# Exploring a minibinder's interface with a DUF4468 protein

The target was a DUF4468 domain-containing protein from Bacteroidota.

Target sequence: MKIATLIFLFFSSALYPATEKSQAQSFSKAAFYAILASGKLEEINRELTLLATAELPEKQAYEGTLLMRKAGLVKIPGQKLIFFKKGRIKLESALLDNNSNGEFYFLRLIIQEHAPKIVKYRKEIEADKLFVKTTYKTLPLSVQQAISDYSKNSKILHPQDLSL

Starting minibinder: MTEEELRKAKKMALIDIAFTPDPEEKEKLIKKKLAFLRAAGHEEVLQLFKKGVKDILEEYGQEDMFYLL

All structures and binding outcomes described here were predicted by computer, and none was measured in an experiment.

## Helix 3 and the face of helix 1

The first design made the replacement E59G in the binder's third helix and ranked far worse than the start. E59 had rested against target K117, hydrogen-bonded to its backbone and formed a salt bridge with target R122. Glycine has no side chain to do any of this, and the binder could no longer be placed reliably on the target.

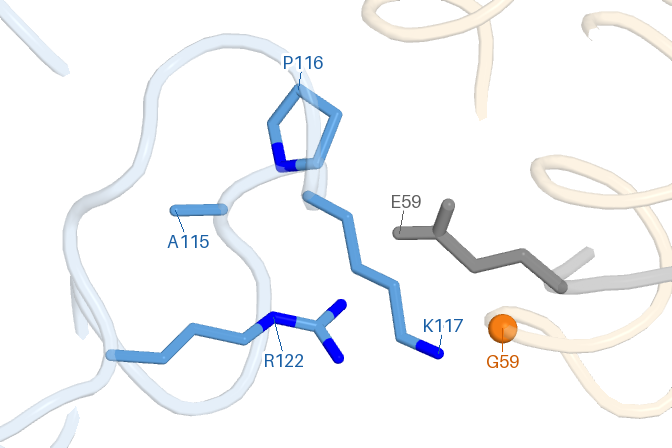
E59G near target K117 and R122, with the old side chain in gray, the new residue in orange and target residues in blue. Dashes in these pictures mark polar contacts in a single prediction; some don't hold up in repeat predictions, and the text doesn't count them.

With D16M+F19N, both in helix 1, the modelled interaction became much weaker. D16 had touched target P77, while F19 had lain against target A71, K80, F84, P116 and V119, with a backbone hydrogen bond to K80. A small polar asparagine seemed a poor match for that mostly greasy patch, but the binding position was uncertain and either replacement could have contributed.

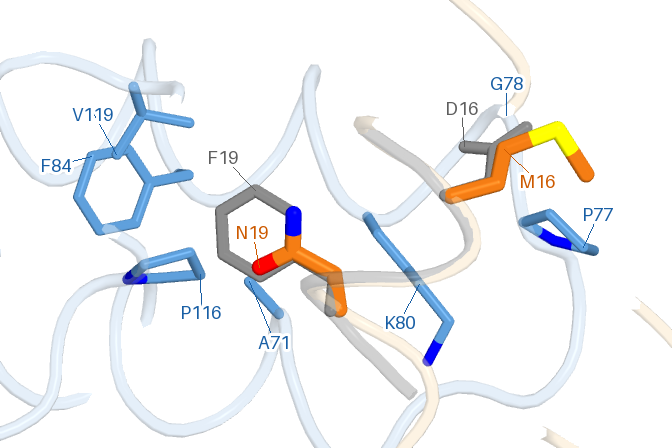
D16M+F19N laid onto the earlier design's pose, near target P77, K80, F84 and V119.

D16E+F19R was also predicted to diminish binding sharply, and it yielded no convincing complex. The acid beside target P77 grew longer, and the aromatic ring beside target F84 and V119 gave way to a positive charge. Burying arginine there, close to target K80, would probably be costly, although its effect was not tested alone.

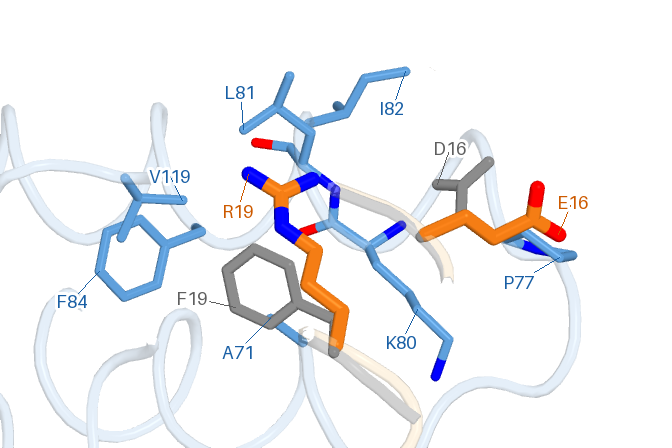
D16E+F19R superimposed on the earlier pose, with target P77, K80, L81 and F84.

Back in helix 3, E59A was far inferior to the start by the score. Alanine favors helices, unlike glycine, yet it too left the binder without a dependable position. That suggested the trouble in both cases was the missing glutamate, whose length and negative charge had let it reach the backbone of target K117 and pair with R122.

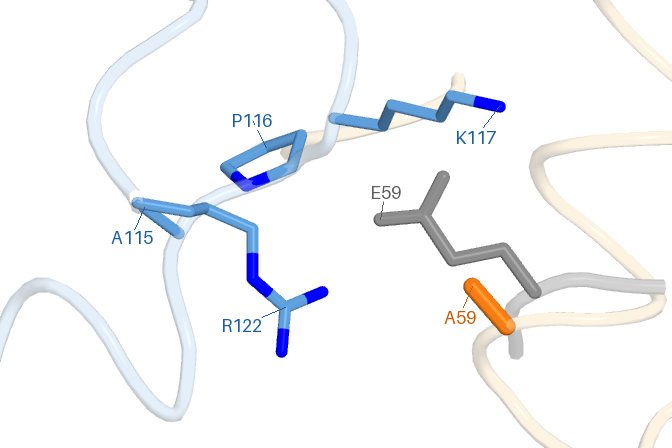
E59A beside target A115, P116, K117 and R122.

The helix 1 pair M12I+F19Q was predicted to be very harmful. M12 had only grazed target L81, whereas F19 had covered a broad nonpolar surface, and the variant had no well-defined binding arrangement. Each polar replacement of F19 had now accompanied a steep drop. This pointed to a need for a hydrophobic side chain, though a second replacement was always present.

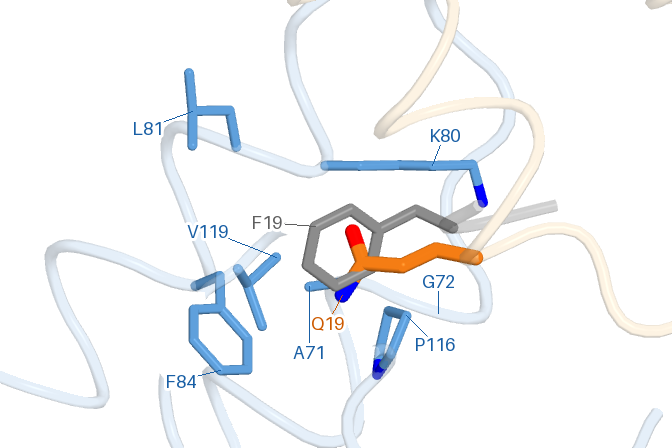
F19Q among target A71, K80, F84, P116 and V119.

L14P, also in helix 1, ranked worse. The leucine had made glancing contact with target I118, and the proline kept no consistent contact at all. Proline lacks the backbone NH that a helix uses for hydrogen bonding, so it may also have disturbed the helix that presented F19 to the target.

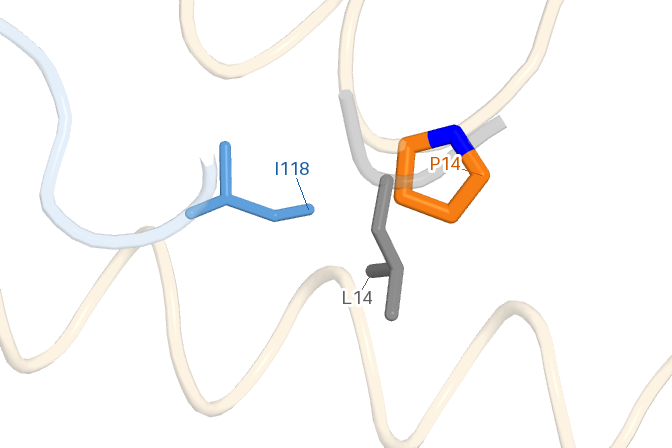
L14P next to target I118.

On its own, D16E weakened the modelled interaction. Both acids sat against target P77, so the contacts offered no clear explanation. The decline was smaller than with D16E+F19R, implying that the arginine had added a penalty of its own. The starting sequence remained the working design.

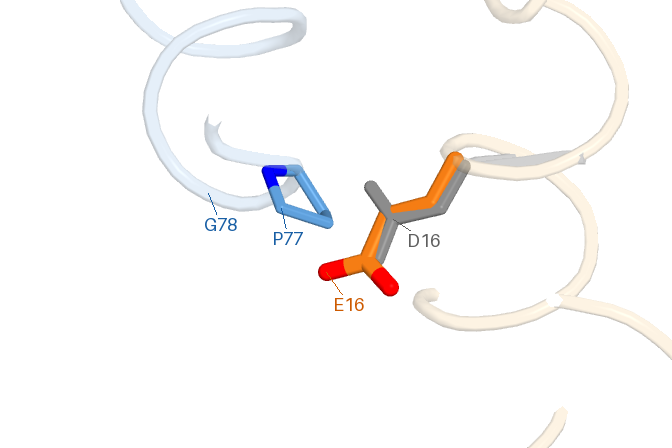
D16E alongside target P77 and G78.

## The loop after helix 1 and the neighboring hydrophobic patch

P21Q, in the loop following helix 1, was predicted to boost binding. Proline had simply leaned on target G72. Glutamine kept that contact and added a hydrogen bond to target R69, the kind of interaction a flexible amide can make and a proline side chain cannot. The backbone hydrogen bond from binder F19 to target K80 disappeared, but the exchange was apparently worthwhile, and P21Q entered the working design.

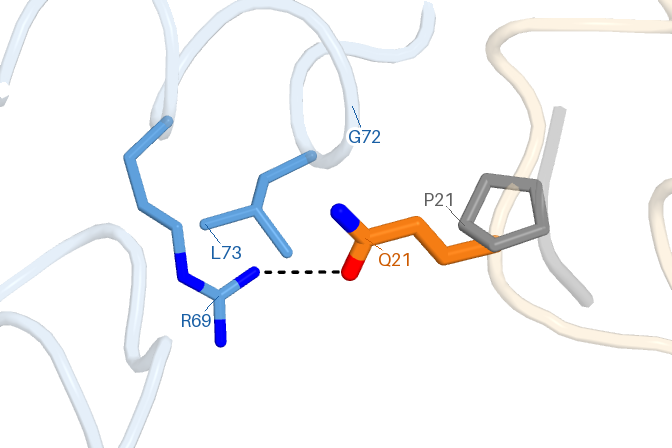
P21Q with target R69, G72 and L73.

In helix 1, I15Y was predicted to be harmless, ranking about level with the working design. Isoleucine had contacted target L81 and I118, and the larger tyrosine reached V119 as well. There seemed to be room for a ring, but the extra reach brought no clear benefit, so I15 stayed.

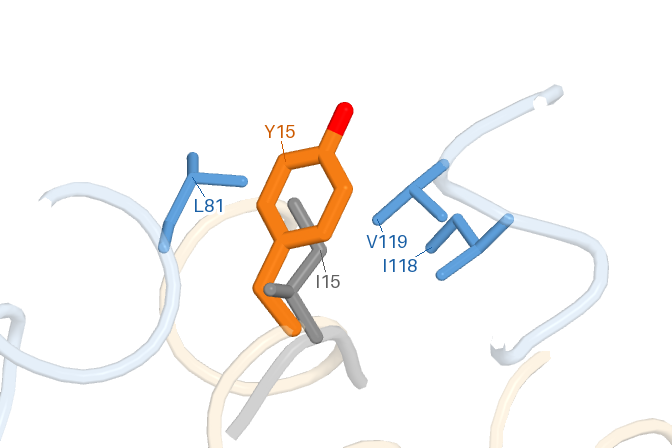
I15Y against target L81, I118 and V119.

The modelled interaction grew stronger with F19I. Isoleucine held on to target A71, K80 and V119, gave up F84 and P116, and picked up L81. Contacts also appeared elsewhere: binder T20 hydrogen-bonded to target K80, the backbones of binder Q21 and target G72 formed a hydrogen bond, and binder Y60 settled against target P116. A less bulky hydrophobic residue may have let the surrounding surfaces fit together more closely. The working design now carried F19I+P21Q.

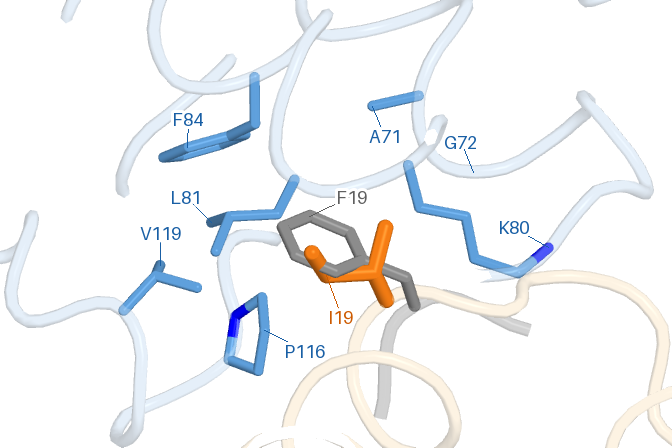
F19I amid target A71, K80, L81, F84, P116 and V119.

Trimming the same side chain further with I19V produced a design that ranked far worse. Valine still touched target A71 and K80 but no longer reached L81 or V119, and binder D16 lost a hydrogen bond to the backbone of target G78. Although only one carbon smaller than isoleucine, valine was probably too short to span the patch. Being hydrophobic did not appear to be enough.

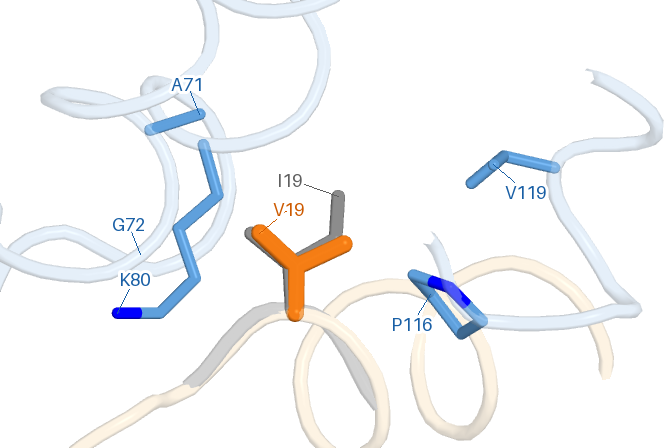
I19V with the old binder laid onto the new pose, near target A71, K80 and V119.

The combination I15Y+Q21P was inferior to the working design by the score. Tyrosine again added target V119 to the contacts with L81 and I118. The restored proline still lay against target G72, but the hydrogen bonds to R69 and to the G72 backbone were gone. Since I15Y alone had made little difference earlier and P21Q had helped, losing the glutamine was the likelier cause.

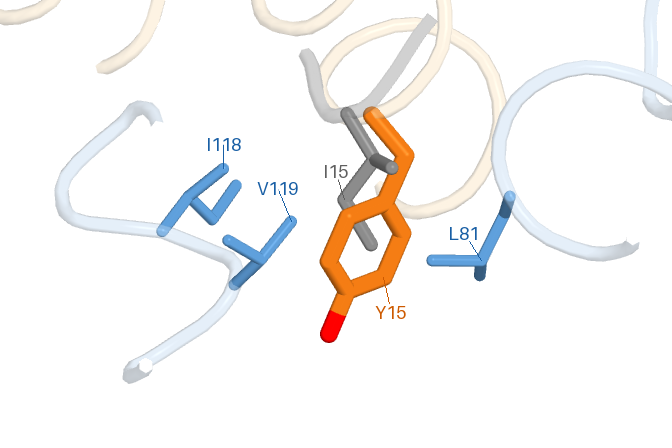
The I15Y replacement of this pair, beside target L81, I118 and V119.

M12Q+I19F was predicted to diminish binding greatly. Glutamine lost the faint contact that M12 had made with target L81. Phenylalanine regained target F84 and P116 at the expense of L81, while the hydrogen bonds from binder T20 to target K80 and between the Q21 and G72 backbones vanished. Those bonds had arrived with F19I, which supported the idea that the ring hindered the loop's fit. M12Q may have added to the loss.

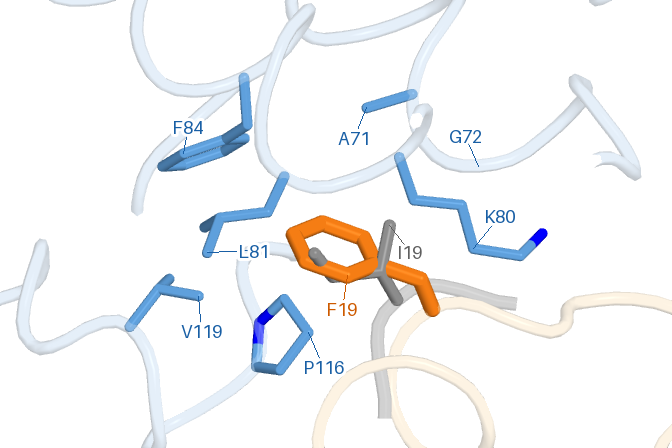
I19F surrounded by target A71, G72, K80, L81, F84 and P116.

Another helix 1 pair, M12Q+A18V, ranked far worse than the working design. A18 had nestled against target P116, and M12 had brushed L81, but no trustworthy complex emerged for the variant. A branched valine might have crowded a spot suited to alanine's methyl group. M12Q was common to this design and the previous one, however, so the drop could not be assigned to A18V alone.

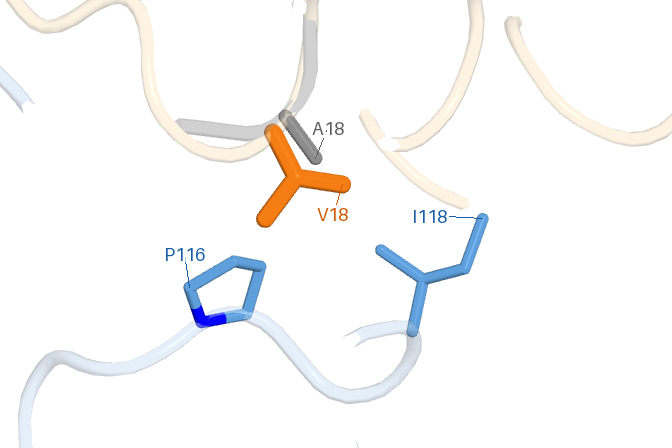
A18V overlaid on the earlier design's pose, next to target P116 and I118.

## From the loop into helix 2

Placing an aromatic residue in the loop with Q21F made the modelled interaction weaker. Phenylalanine preserved both the packing against target G72 and the backbone hydrogen bond with it, but the bond to target R69 was lost. Neither proline nor phenylalanine offers a side-chain oxygen to arginine, which probably explained the preference for glutamine.

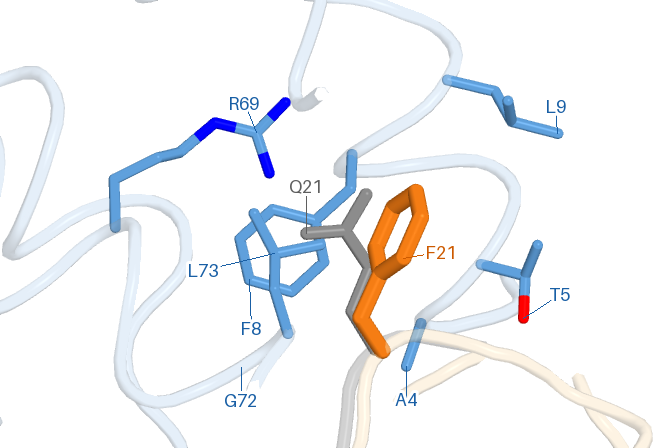
Q21F with the old binder laid onto the new pose, showing target F8, R69, G72 and L73.

E25R, a charge reversal in helix 2, was predicted to be very harmful. Glutamate had lain along target K75 and formed a salt bridge with it. Arginine still touched K75 and found a hydrogen bond to the backbone of target L73, but it put positive charge next to positive charge. Binder D16 also lost its hydrogen bond to target G78, as did binder T20 to target K80. Repulsion and the lost bonds likely outweighed the new contact, and E25 was retained.

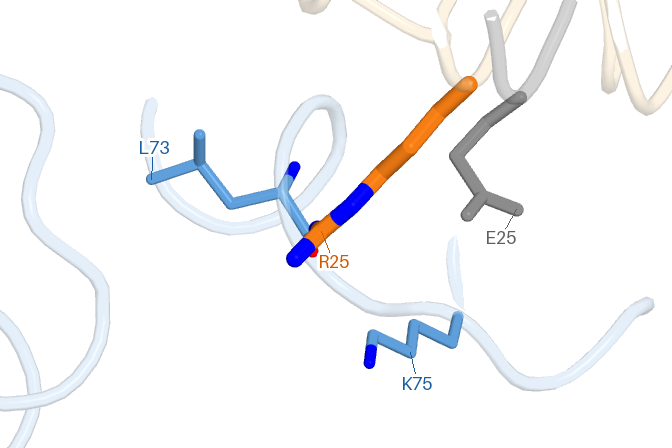
E25R beside target L73 and K75.

## Along helix 1

The A18K design was far inferior by the score. A long, charged lysine took the place of the small alanine that had fitted against target P116, and the binder's placement became uncertain. This time position 18 was changed alone. Together with the design containing A18V, the result suggested that the helix approached the target too closely here to accommodate a larger side chain.

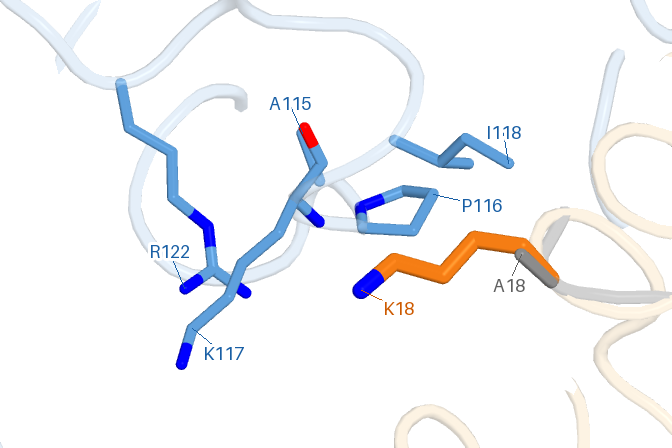
A18K laid onto the earlier pose, near target P116, K117, I118 and R122.

L14A was predicted to diminish binding. Leucine and alanine both only skimmed target I118, so the contacts did not account for the difference. Because helix-friendly alanine had lost ground as well as proline, helix breaking could not be the whole story at this position. Leucine's bulk may have helped support the binder's own fold.

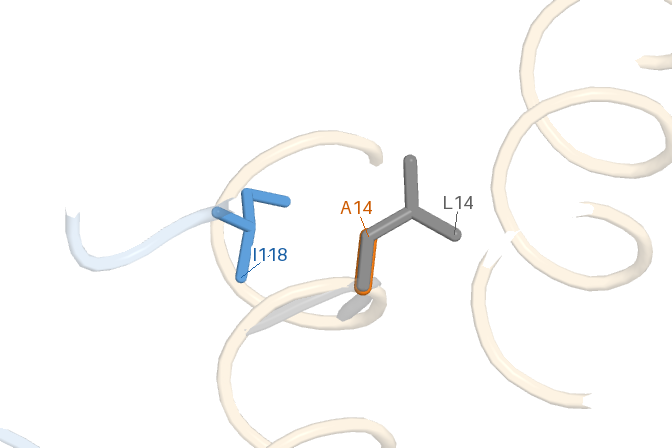
L14A near target I118.

D16S+I19L ranked better and was adopted as the working design. Aspartate had touched target P77 and hydrogen-bonded to the backbone of G78, whereas the shorter serine both touched P77 and bonded to its backbone. Leucine kept isoleucine's contacts with target K80, L81 and V119, let go of A71 and gained F84 and P116. Binder L29 also came to rest on target P77. Leucine branches farther from the backbone than isoleucine, which may have given it some of phenylalanine's reach with less bulk. Neither replacement was tried alone, so the credit belonged to the pair.

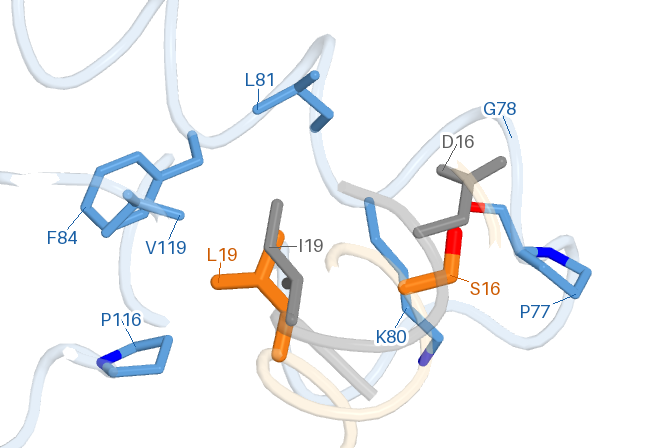
D16S+I19L with target P77, G78, K80, L81, F84, P116 and V119.

## The interface as a whole

The best design overall combined D16S+F19L+P21Q relative to the start, and it ranked far better than that sequence, with a confidently predicted interface.

Final minibinder: MTEEELRKAKKMALISIALTQDPEEKEKLIKKKLAFLRAAGHEEVLQLFKKGVKDILEEYGQEDMFYLL

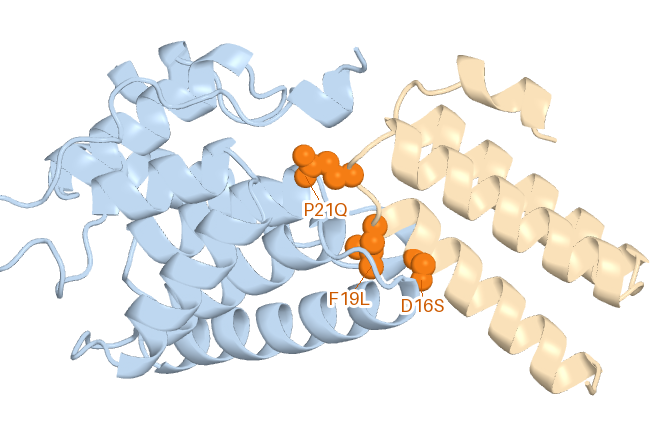
The whole final complex, with the target in pale blue, the binder in pale orange and the side chains that differ from the start as orange spheres.

The predictions favored a binder whose first helix covered the target's hydrophobic patch with closely fitted side chains. Binder position 19 did best with a medium-sized aliphatic residue, either isoleucine or, alongside S16, leucine, which met target K80, L81, F84, P116 and V119. Next to it, position 18 suited a small alanine against target P116, position 15 accepted isoleucine or tyrosine against target L81 and I118, and position 14 was best left as leucine. Position 16 suited a short polar residue able to hydrogen-bond to the target backbone at P77 or G78.

Around that core, the predictions favored complementary polar groups: glutamine at binder position 21 for target R69, glutamate at 59 for target R122 and the K117 backbone, and glutamate at 25 for a target lysine, K75 earlier and K80 in the final complex. Binder M12, T20, L29, Y60 and D64 also contacted the target, the last through a salt bridge with K2, but their individual contributions were not tested.

The changes to avoid, by these predictions, were removing the acid at 59, reversing the charge at 25, giving up the amide at 21, lengthening the side chains at 16 or 18, and putting proline or alanine at 14. At position 19, valine appeared too small and phenylalanine less well fitted than isoleucine, and every design with a polar or charged residue there ranked far worse.